Design review of an antibody Fv against the iron-only hydrogenase system regulator

The target is the iron-only hydrogenase system regulator from Bacillota, possibly a single domain of it: MATGLTVFGIMVDQRDQNAPDMQEVITKYGRDIIGRMGVPSPSKEQGLITLIYEGESKNVTVFRKELEDISGVTVQTMTFTQ

The starting Fv, numbered sequentially along each chain: VH: QVQLQQSDAELVKPGASVKISCKASGYTSTYKFMHWVKQKPEQGLEWIGYIIPGDGETKYNEKFKGKATLTADKSSSTAYMQLNSLTSEDSAVYFCKMTLFPYWGQGTTLTVSS VL: DIVMTQSQKFMSTSLGNRVSVTCKASQNVYSIVAWFQQKPGQSPKTLIYSATRRNSGVPDRFTGSGSGTDFTLTINNVQSEDLAEYFCQQGLEVPLTFGGGTKLEIK

Backbone model:
């Protein structure tokens, strides 16, 4: 399994309602997150979270799917392999 | 509102096992995590582990592997924690809770007396 | 594991004063910190999550601040019902870890 750096771009709609469920999933993978930035957008009740994840590509796929299963969450990824 | 209702206090002998329940109501999220926390009298809090009731996935604090077993019954919205081979060091209040959701169960007091 | 340290175990204050409870993480936890209040004989009650967001029903006199490694819970206009122990918790990764607690006494 290839280990690489993956940028997760995570948009969460209705942030107050959906961010807790999103964070529960992120916490599951927290040991492999080496960077995080959040930008709130209160005027649209959205939030953008950027994660730098270091791990195997199979785990990236599972993590992305678990996030996408949350209502109001949209995920984009960009992976840099060795 | 979400409410977490735990089973009643237990008084047990060393070497026994106990099973503590935590019933959730008012919340139906697909990715509901249930965390368990130990608090000894006049001491801090220790995370035991979590279960994801929807698929039964668990993760344990290394300190509690072999001591605690987490299970869930999705149909009754109830999570369970079994504690095995009890000693006086297991006497504590045990809570169920969520990471970011603000609800704690009321606590279950376990007393292990020799 | 991420260590959460509350350097003051006890604090004493008077009604109406302002008090600040501090919490330091052993590594960057961004803003993924919760504060909770535990009154004697009761279960904890979450006051603040995501470092600064008040939980529903929590009075405005409770505020959370900080990011990275240094976090503060500030209680303005301290009331008699604020007699409690206050804990911080990081939620960035498992194992979830908690500060040792700060007991607030009110004279």
């Amino acid at each position: 399994m290839a280990t690489g750096l993956t940028v997760f771009g995570i948009m969460v709609d209705q942030r107050d309602q959906n961010a807790p469920d999103m964070q529960e999933v992120i916490t599951k993978y927290g040991r492999d997150i080496i960077g995080r930035m959040g930008v709130p957008s209160p005027s649209k009740e959205q939030g953008l979270i950027t994660l730098i994840y270091e791990g195997e590509s199979k785990n990236v796929t599972v993590f992305r799917k678990e996030l996408e299963d949350i209502s109001g969450v949209t995920v984009q990824t960009m992976t840099f392999t060795q | 509102q979400v409410q977490l209702q735990q089973s009643d206090a237990e008084l047990v002998k060393p070497g026994a096992s106990v099973k503590i329940s935590c019933k959730a109501s008012g919340y139906t999220s697909t990715y509901k995590f249930m965390h368990w926390v130990k608090q000894k009298p006049e001491q801090g809090l220790e995370w035991i582990g979590y279960i994801i009731p929807g698929d039964g996935e668990t993760k344990y604090n290394e300190k509690f592997k072999g001591k605690a077993t987490l299970t869930a019954d999705k149909s009754s919205s109830t999570a369970y924690m079994q504690l095995n081979s009890l000693t006086s060091e297991d006497s504590a209040v045990y809570f169920c809770k969520m990471t970011l959701f603000p609800y704690w169960g009321q606590g279950t007091t376990l007393t292990v007396s020799s | 594991d991420i260590v959460m340290t509350q350097s003051q175990k006890f604090m004493s204050t008077s009604l109406g004063n302002r008090v600040s409870v501090t919490c330091k993480a052993s590594q960057n936890v961004y803003s993924i910190v919760a504060w909770f209040q535990q009154k004697p004989g009761q279960s904890p009650k979450t006051l603040i999550y995501s470092a600064t967001r008040r939980n529903s029903g929590v009075p405005d006199r409770f505020t959370g601040s900080g990011s990275g490694t240094d976090f503060t819970l500030t209680i303005n206009n301290v009331q008699s019902e604020d007699l409690a122990e206050y804990f911080c918790q990081q939620g960035l990764e498992v194992p979830l870890t908690f500060g040792g607690g700060t007991k607030l006494e009110i004279k």

All structures here are computed, so every effect on binding is a prediction, not a measurement.

Light Y30L/G91L is predicted to weaken binding greatly, so the starting Fv remains the current lead. In that lead, light Y30 lies against target G35 and R36, and light G91 makes a backbone hydrogen bond to target T27. The mutant cannot be placed reliably on the target, leaving the cause open.

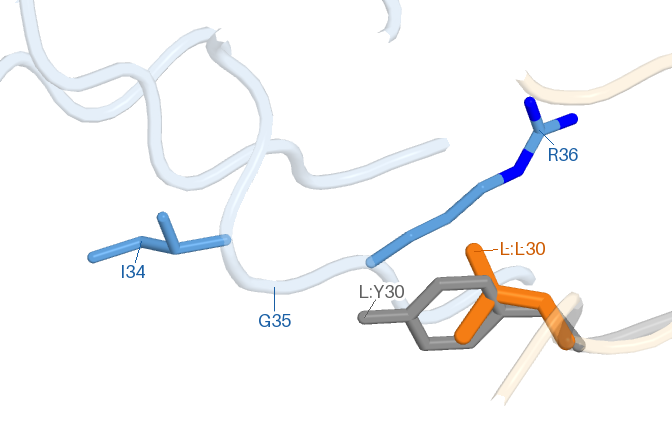
Light Y30L overlaid on the earlier pose near target I34, G35 and R36, with the old side chain gray, the new one orange and the target blue. The close-ups each come from a single predicted structure, whose polar contacts are dashed; some don't hold up in repeat predictions, and the text doesn't count them.

Heavy F33L/Y50F with light E93Q is also predicted to weaken binding sharply. Heavy L33 keeps target E24 but loses V25, and heavy Y31 no longer packs against target D69. Heavy F50 rests on target K28, while light Q93 still meets target G30 and R31. The missing ring at heavy 33 is a plausible cause.

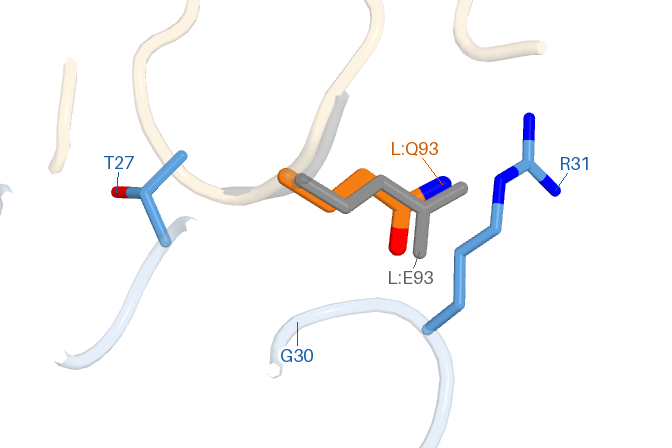
Light E93Q beside target T27, G30 and R31.

Heavy Y31D/H35K is predicted to weaken binding severely. It replaces a tyrosine touching target V25, E66, D69 and I70, and a histidine hydrogen-bonded to target E24. Aspartate may be repelled by the acidic E66 and D69, but there is no dependable pose to confirm this.

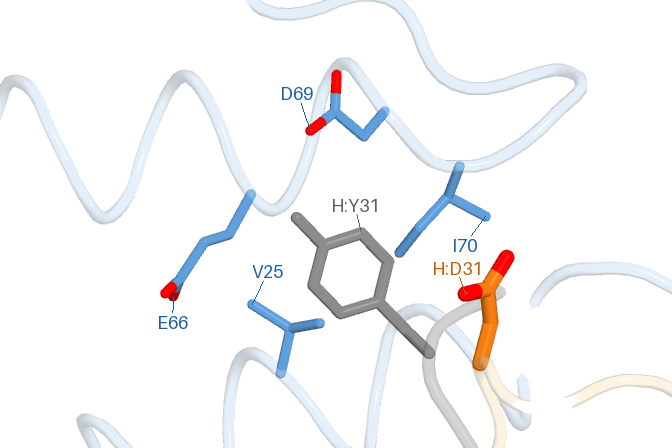
Heavy Y31D overlaid on the earlier pose near target V25, E66, D69 and I70.

For heavy F33R/T99H with light E93Y, the prediction is much weaker binding. In the current lead, heavy F33 and T99 both engage target E24, and light E93 sits against target G30 and R31. Larger side chains may crowd these sites, although the mutant's placement is too uncertain to tell.

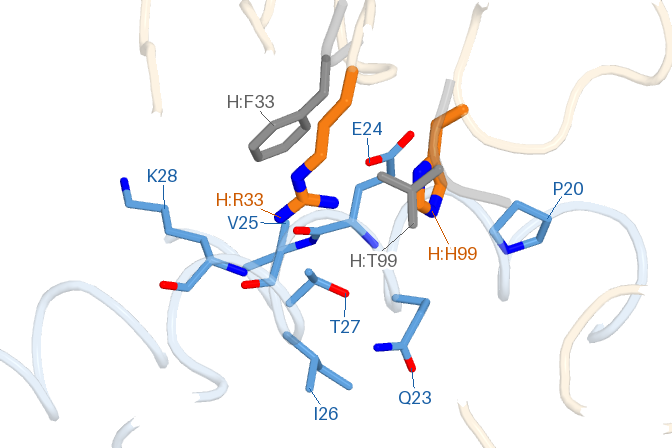
Heavy F33R/T99H overlaid on the earlier pose near target P20 and Q23 through K28.

Heavy Y31K with light V94L is predicted to strengthen binding and becomes the current lead. Light L94 keeps the backbone hydrogen bond to target R31 and adds packing on T27, while light G91 gains a backbone bond to target Q23. Heavy K31 gives up the tyrosine's broad contacts and only grazes target D69, though its charge may suit that acidic patch. Either swap could supply the gain.

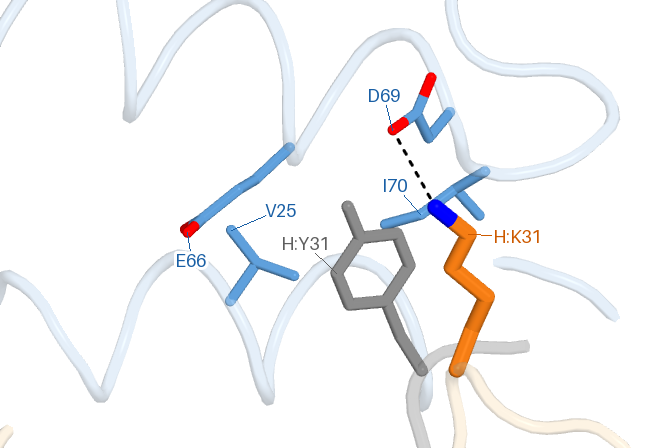
Heavy Y31K beside target V25, E66, D69 and I70.

Heavy T99G with light L92F is predicted to strengthen binding, and both swaps carry forward. Light F92 reaches target I33, where leucine only brushed T27 and G30. Heavy G99 loses threonine's hydrogen bond to target E24, but neighboring heavy L100 now bonds to E24 through its backbone and packs against Q23 and E24. The new hydrophobic contact and backbone bond may outweigh the losses, which include the bond from light G91 to target Q23.

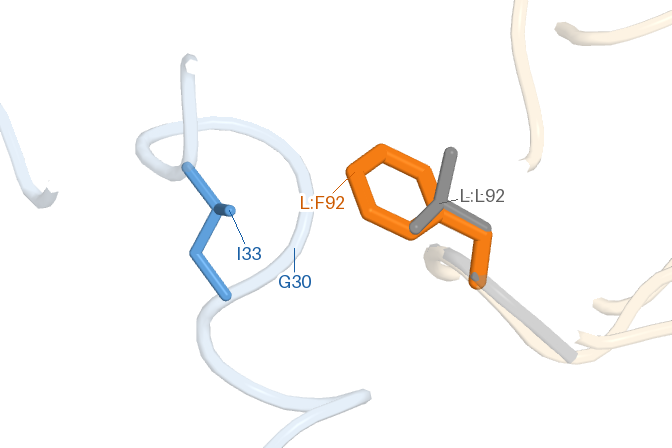
Light L92F beside target G30 and I33.

Heavy Y50G with light G91P is predicted to weaken binding greatly. Heavy 50 loses its packing on target K28, the pose shifts, and heavy K32 stops packing against target D21. Light P91 has backbone bonds to both target Q23 and T27, so an added hydrogen bond apparently does not offset the disruption.

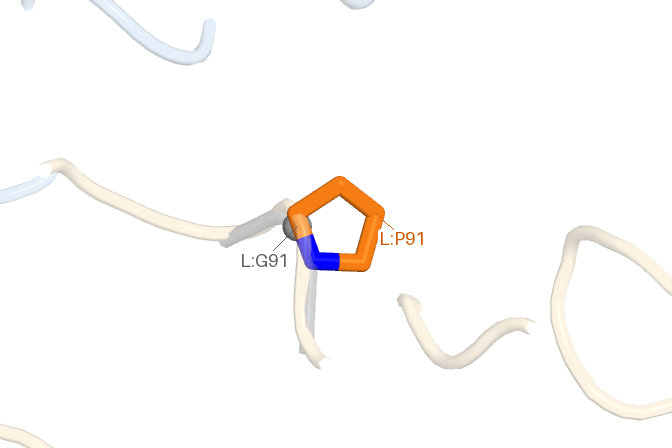
Close-up of light G91P.

Heavy K31V/L100I with light R53S leaves predicted binding about the same and is not adopted. Heavy I100 reproduces leucine's contacts. Heavy V31 lets go of target D69, and light S53 loses both a salt bridge to target D16 and a likely repulsion from R15, effects that may cancel.

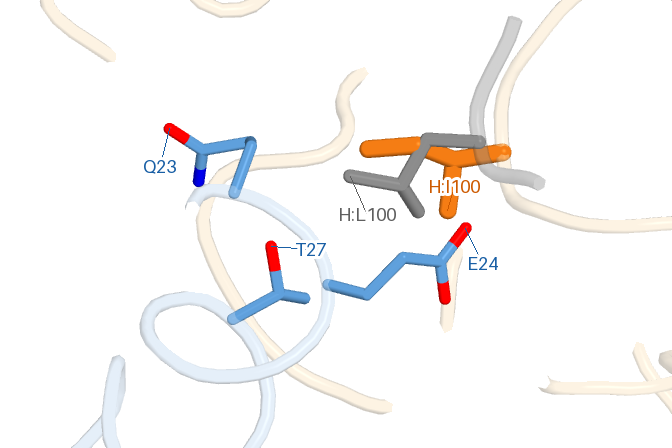
Heavy L100I beside target Q23, E24 and T27.

Heavy Y50L/L100A with light G91Y is predicted to strengthen binding, making it the current lead. Heavy A100 keeps the backbone bond to target E24 but leaves Q23, which light Y91 now covers while retaining its backbone bond to target T27. The smaller residue may make room for the ring. Heavy L50 loses target K28, and heavy F33 gains target V25. No single swap can be credited.

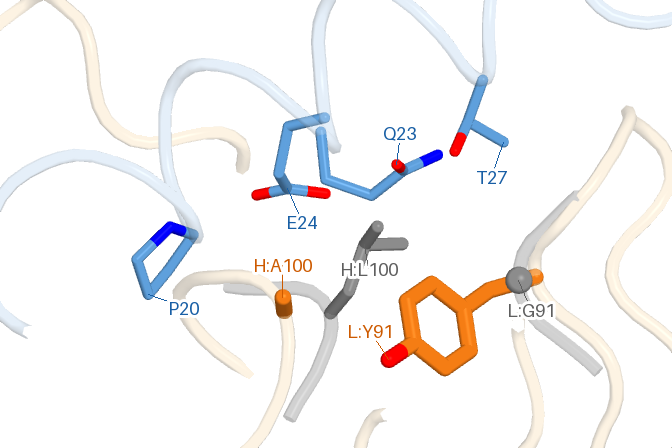
Heavy L100A and light G91Y beside target P20, Q23, E24 and T27.

Heavy E57Q with light L94W is predicted to weaken binding. Neutral heavy Q57 gives up the salt bridge to target K28, light W94 loses packing on target T27, and heavy F33 comes away from target V25 and K28. Removing a negative charge near target E66 does not appear to compensate.

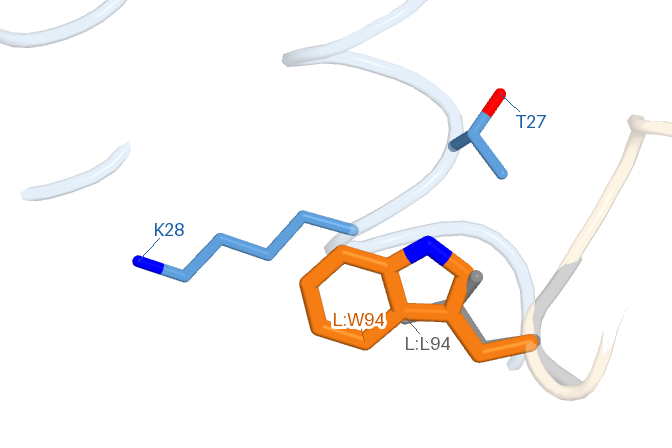
Light L94W beside target T27 and K28.

With light I32V/L94K, predicted binding weakens sharply. Light V32 still touches target Q23 and R36, whereas light K94 loses target T27 and the backbone bond to R31. Heavy F33 also loses target V25. A lysine beside the positive K28 and R31 is the likelier culprit.

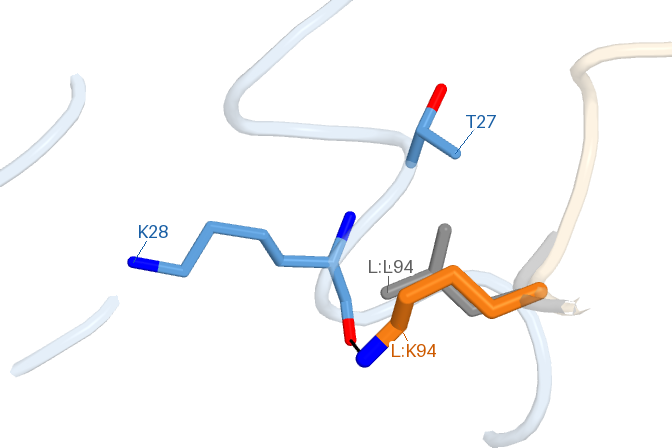
Light L94K beside target T27 and K28.

Heavy A100Y with light Y30R/L94V is predicted to weaken binding greatly. Heavy Y100 loses the backbone bond to target E24. Light R30 bonds to the backbone of target R36 but brings two positive charges together, and light I32 and F92 lose target R36 and I33, respectively. Light V94 retains leucine's contacts, which points toward the other swaps.

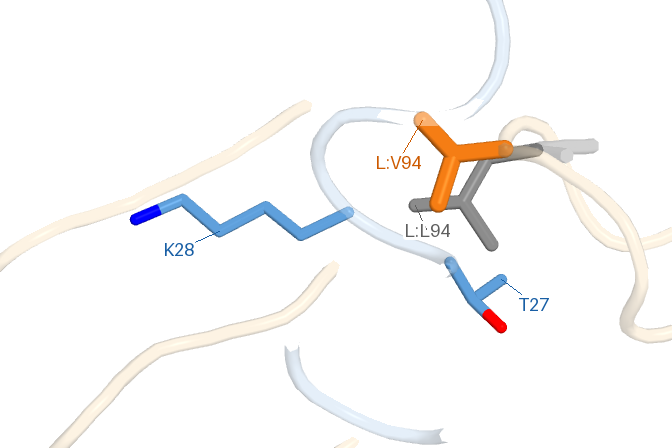
Light L94V beside target T27 and K28.

Heavy F33Y/A100D with light Y91H has little predicted effect on binding, so the current lead stands. Heavy Y33 trades packing on target V25 for a hydrogen bond to K28. Heavy D100 loses its bond to target E24 and sits against P20, near the like-charged D21, while light H91 picks up a bond to target E24. These gains and losses may balance.

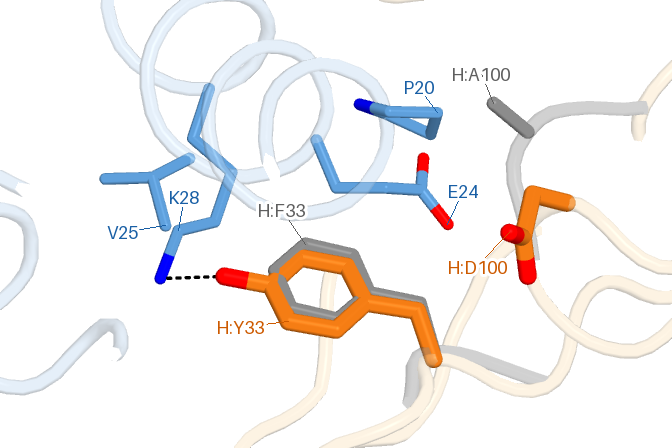
Heavy F33Y/A100D beside target P20, E24, V25 and K28.

Heavy F33I with light L94A is predicted to weaken binding severely. Heavy I33 keeps target E24 but loses V25 and K28, and light A94 keeps its backbone bond to target R31 but loses T27 and K28. Both smaller side chains withdraw from K28, suggesting that nonpolar cover along this lysine matters.

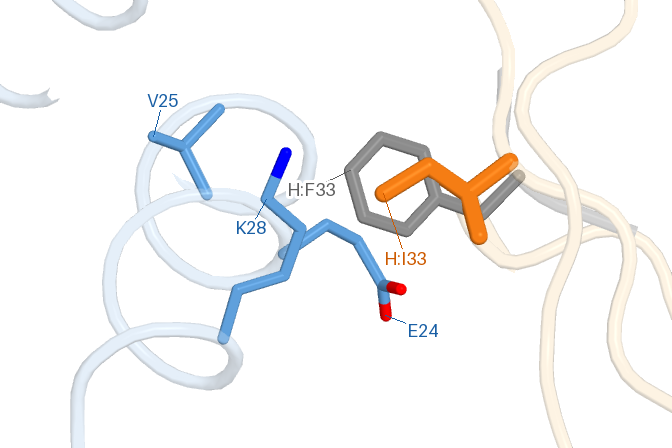
Heavy F33I beside target E24, V25 and K28.

For heavy F33L with light Y30F/Y91Q, binding is predicted to weaken. Light F30 preserves the contacts with target G35 and R36, so these seem not to need the hydroxyl. Heavy L33 loses target V25 and K28, and light Q91 loses target Q23. A new contact between light Y49 and target P20 apparently falls short of replacing them.

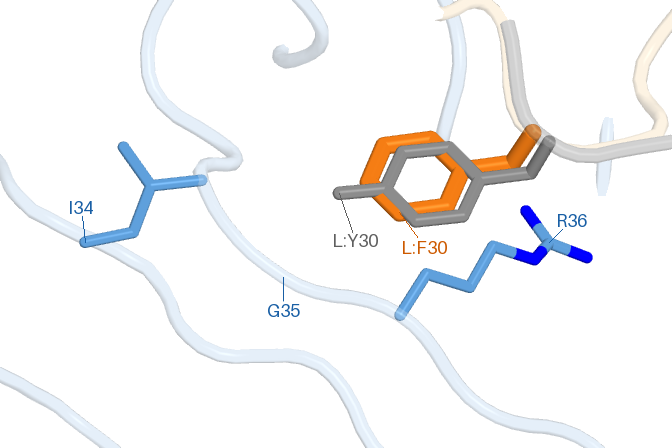
Light Y30F beside target I34, G35 and R36.

Heavy I52Q with light P95Q is predicted to weaken binding greatly. Heavy Q52 only skims target K28, where isoleucine packed, and light 95 remains marginal to target R31. Heavy H35 loses its bond to target E24, and packing on target D21 and V25 is reduced. New contacts form, including a salt bridge from light E93 to target R31, so the swaps may be rearranging the loops unfavorably.

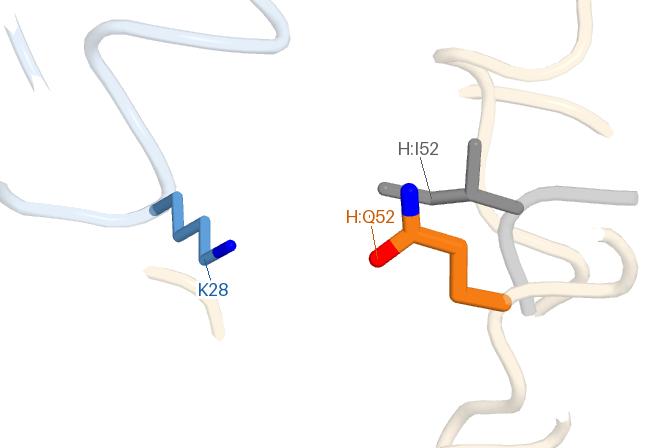
Heavy I52Q beside target K28.

Heavy F33Y with light F92L is predicted to weaken binding. Heavy Y33 hydrogen-bonds to target K28 in place of packing on V25 and K28, and light L92 no longer reaches target I33. Since the tyrosine was tolerated in an earlier mutant, losing I33 is the more probable cause.

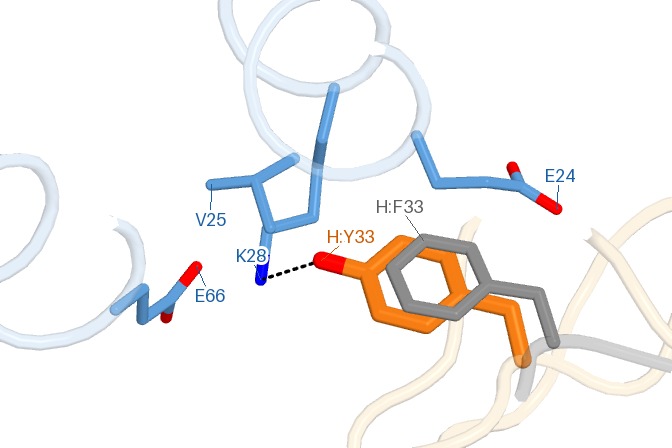
Heavy F33Y beside target E24, V25, K28 and E66.

Heavy K31T/F33Y leaves predicted binding essentially unchanged and is not kept. Heavy T31 loses a hydrogen bond to the backbone of target D69, and heavy Y33 again exchanges target V25 for a bond to K28. This tolerance supports blaming light F92L in the previous mutant.

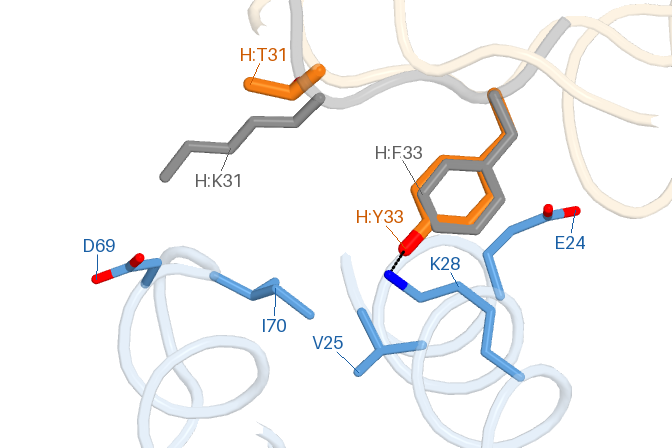
Heavy K31T/F33Y beside target E24, V25, K28, D69 and I70.

The best design carries heavy Y31K/Y50L/T99G/L100A and light G91Y/L92F/V94L, and is predicted to bind far more strongly than the starting Fv: VH: QVQLQQSDAELVKPGASVKISCKASGYTSTKKFMHWVKQKPEQGLEWIGLIIPGDGETKYNEKFKGKATLTADKSSSTAYMQLNSLTSEDSAVYFCKMGAFPYWGQGTTLTVSS VL: DIVMTQSQKFMSTSLGNRVSVTCKASQNVYSIVAWFQQKPGQSPKTLIYSATRRNSGVPDRFTGSGSGTDFTLTINNVQSEDLAEYFCQQYFELPLTFGGGTKLEIK

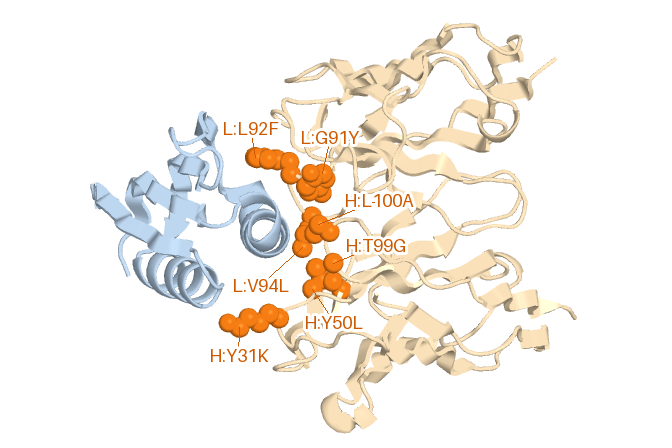
The final complex, with the target pale blue, the binder pale orange and side chains that differ from the start as orange spheres.

The predictions favor close packing along the target helix bearing Q23, E24, T27 and K28. Heavy 33 appears to want an aromatic ring: tyrosine is tolerated despite losing target V25, whereas every mutant with leucine, isoleucine or arginine there fares worse. Target E24 takes hydrogen bonds from heavy H35 and the backbone of heavy 100, with small residues at heavy 99 and 100 in the best design. Target K28 is met by hydrophobic heavy F33, heavy I52 and light L94, and by acidic heavy E57.

On the light chain, the predictions favor rings at 30, 91 and 92, against target G35 and R36, Q23, and I33, respectively. Leucine suits light 94, where it packs on target T27 and K28 and keeps the backbone bond to R31. Heavy 31 and light 53 look more forgiving. Swaps to avoid are those that put positive charge at light 30 or 94, remove the ring at heavy 33 or light 92, or strip hydrophobic cover from target K28 at heavy 52 or light 94. Because every mutant combines swaps, these preferences for individual positions remain inferences.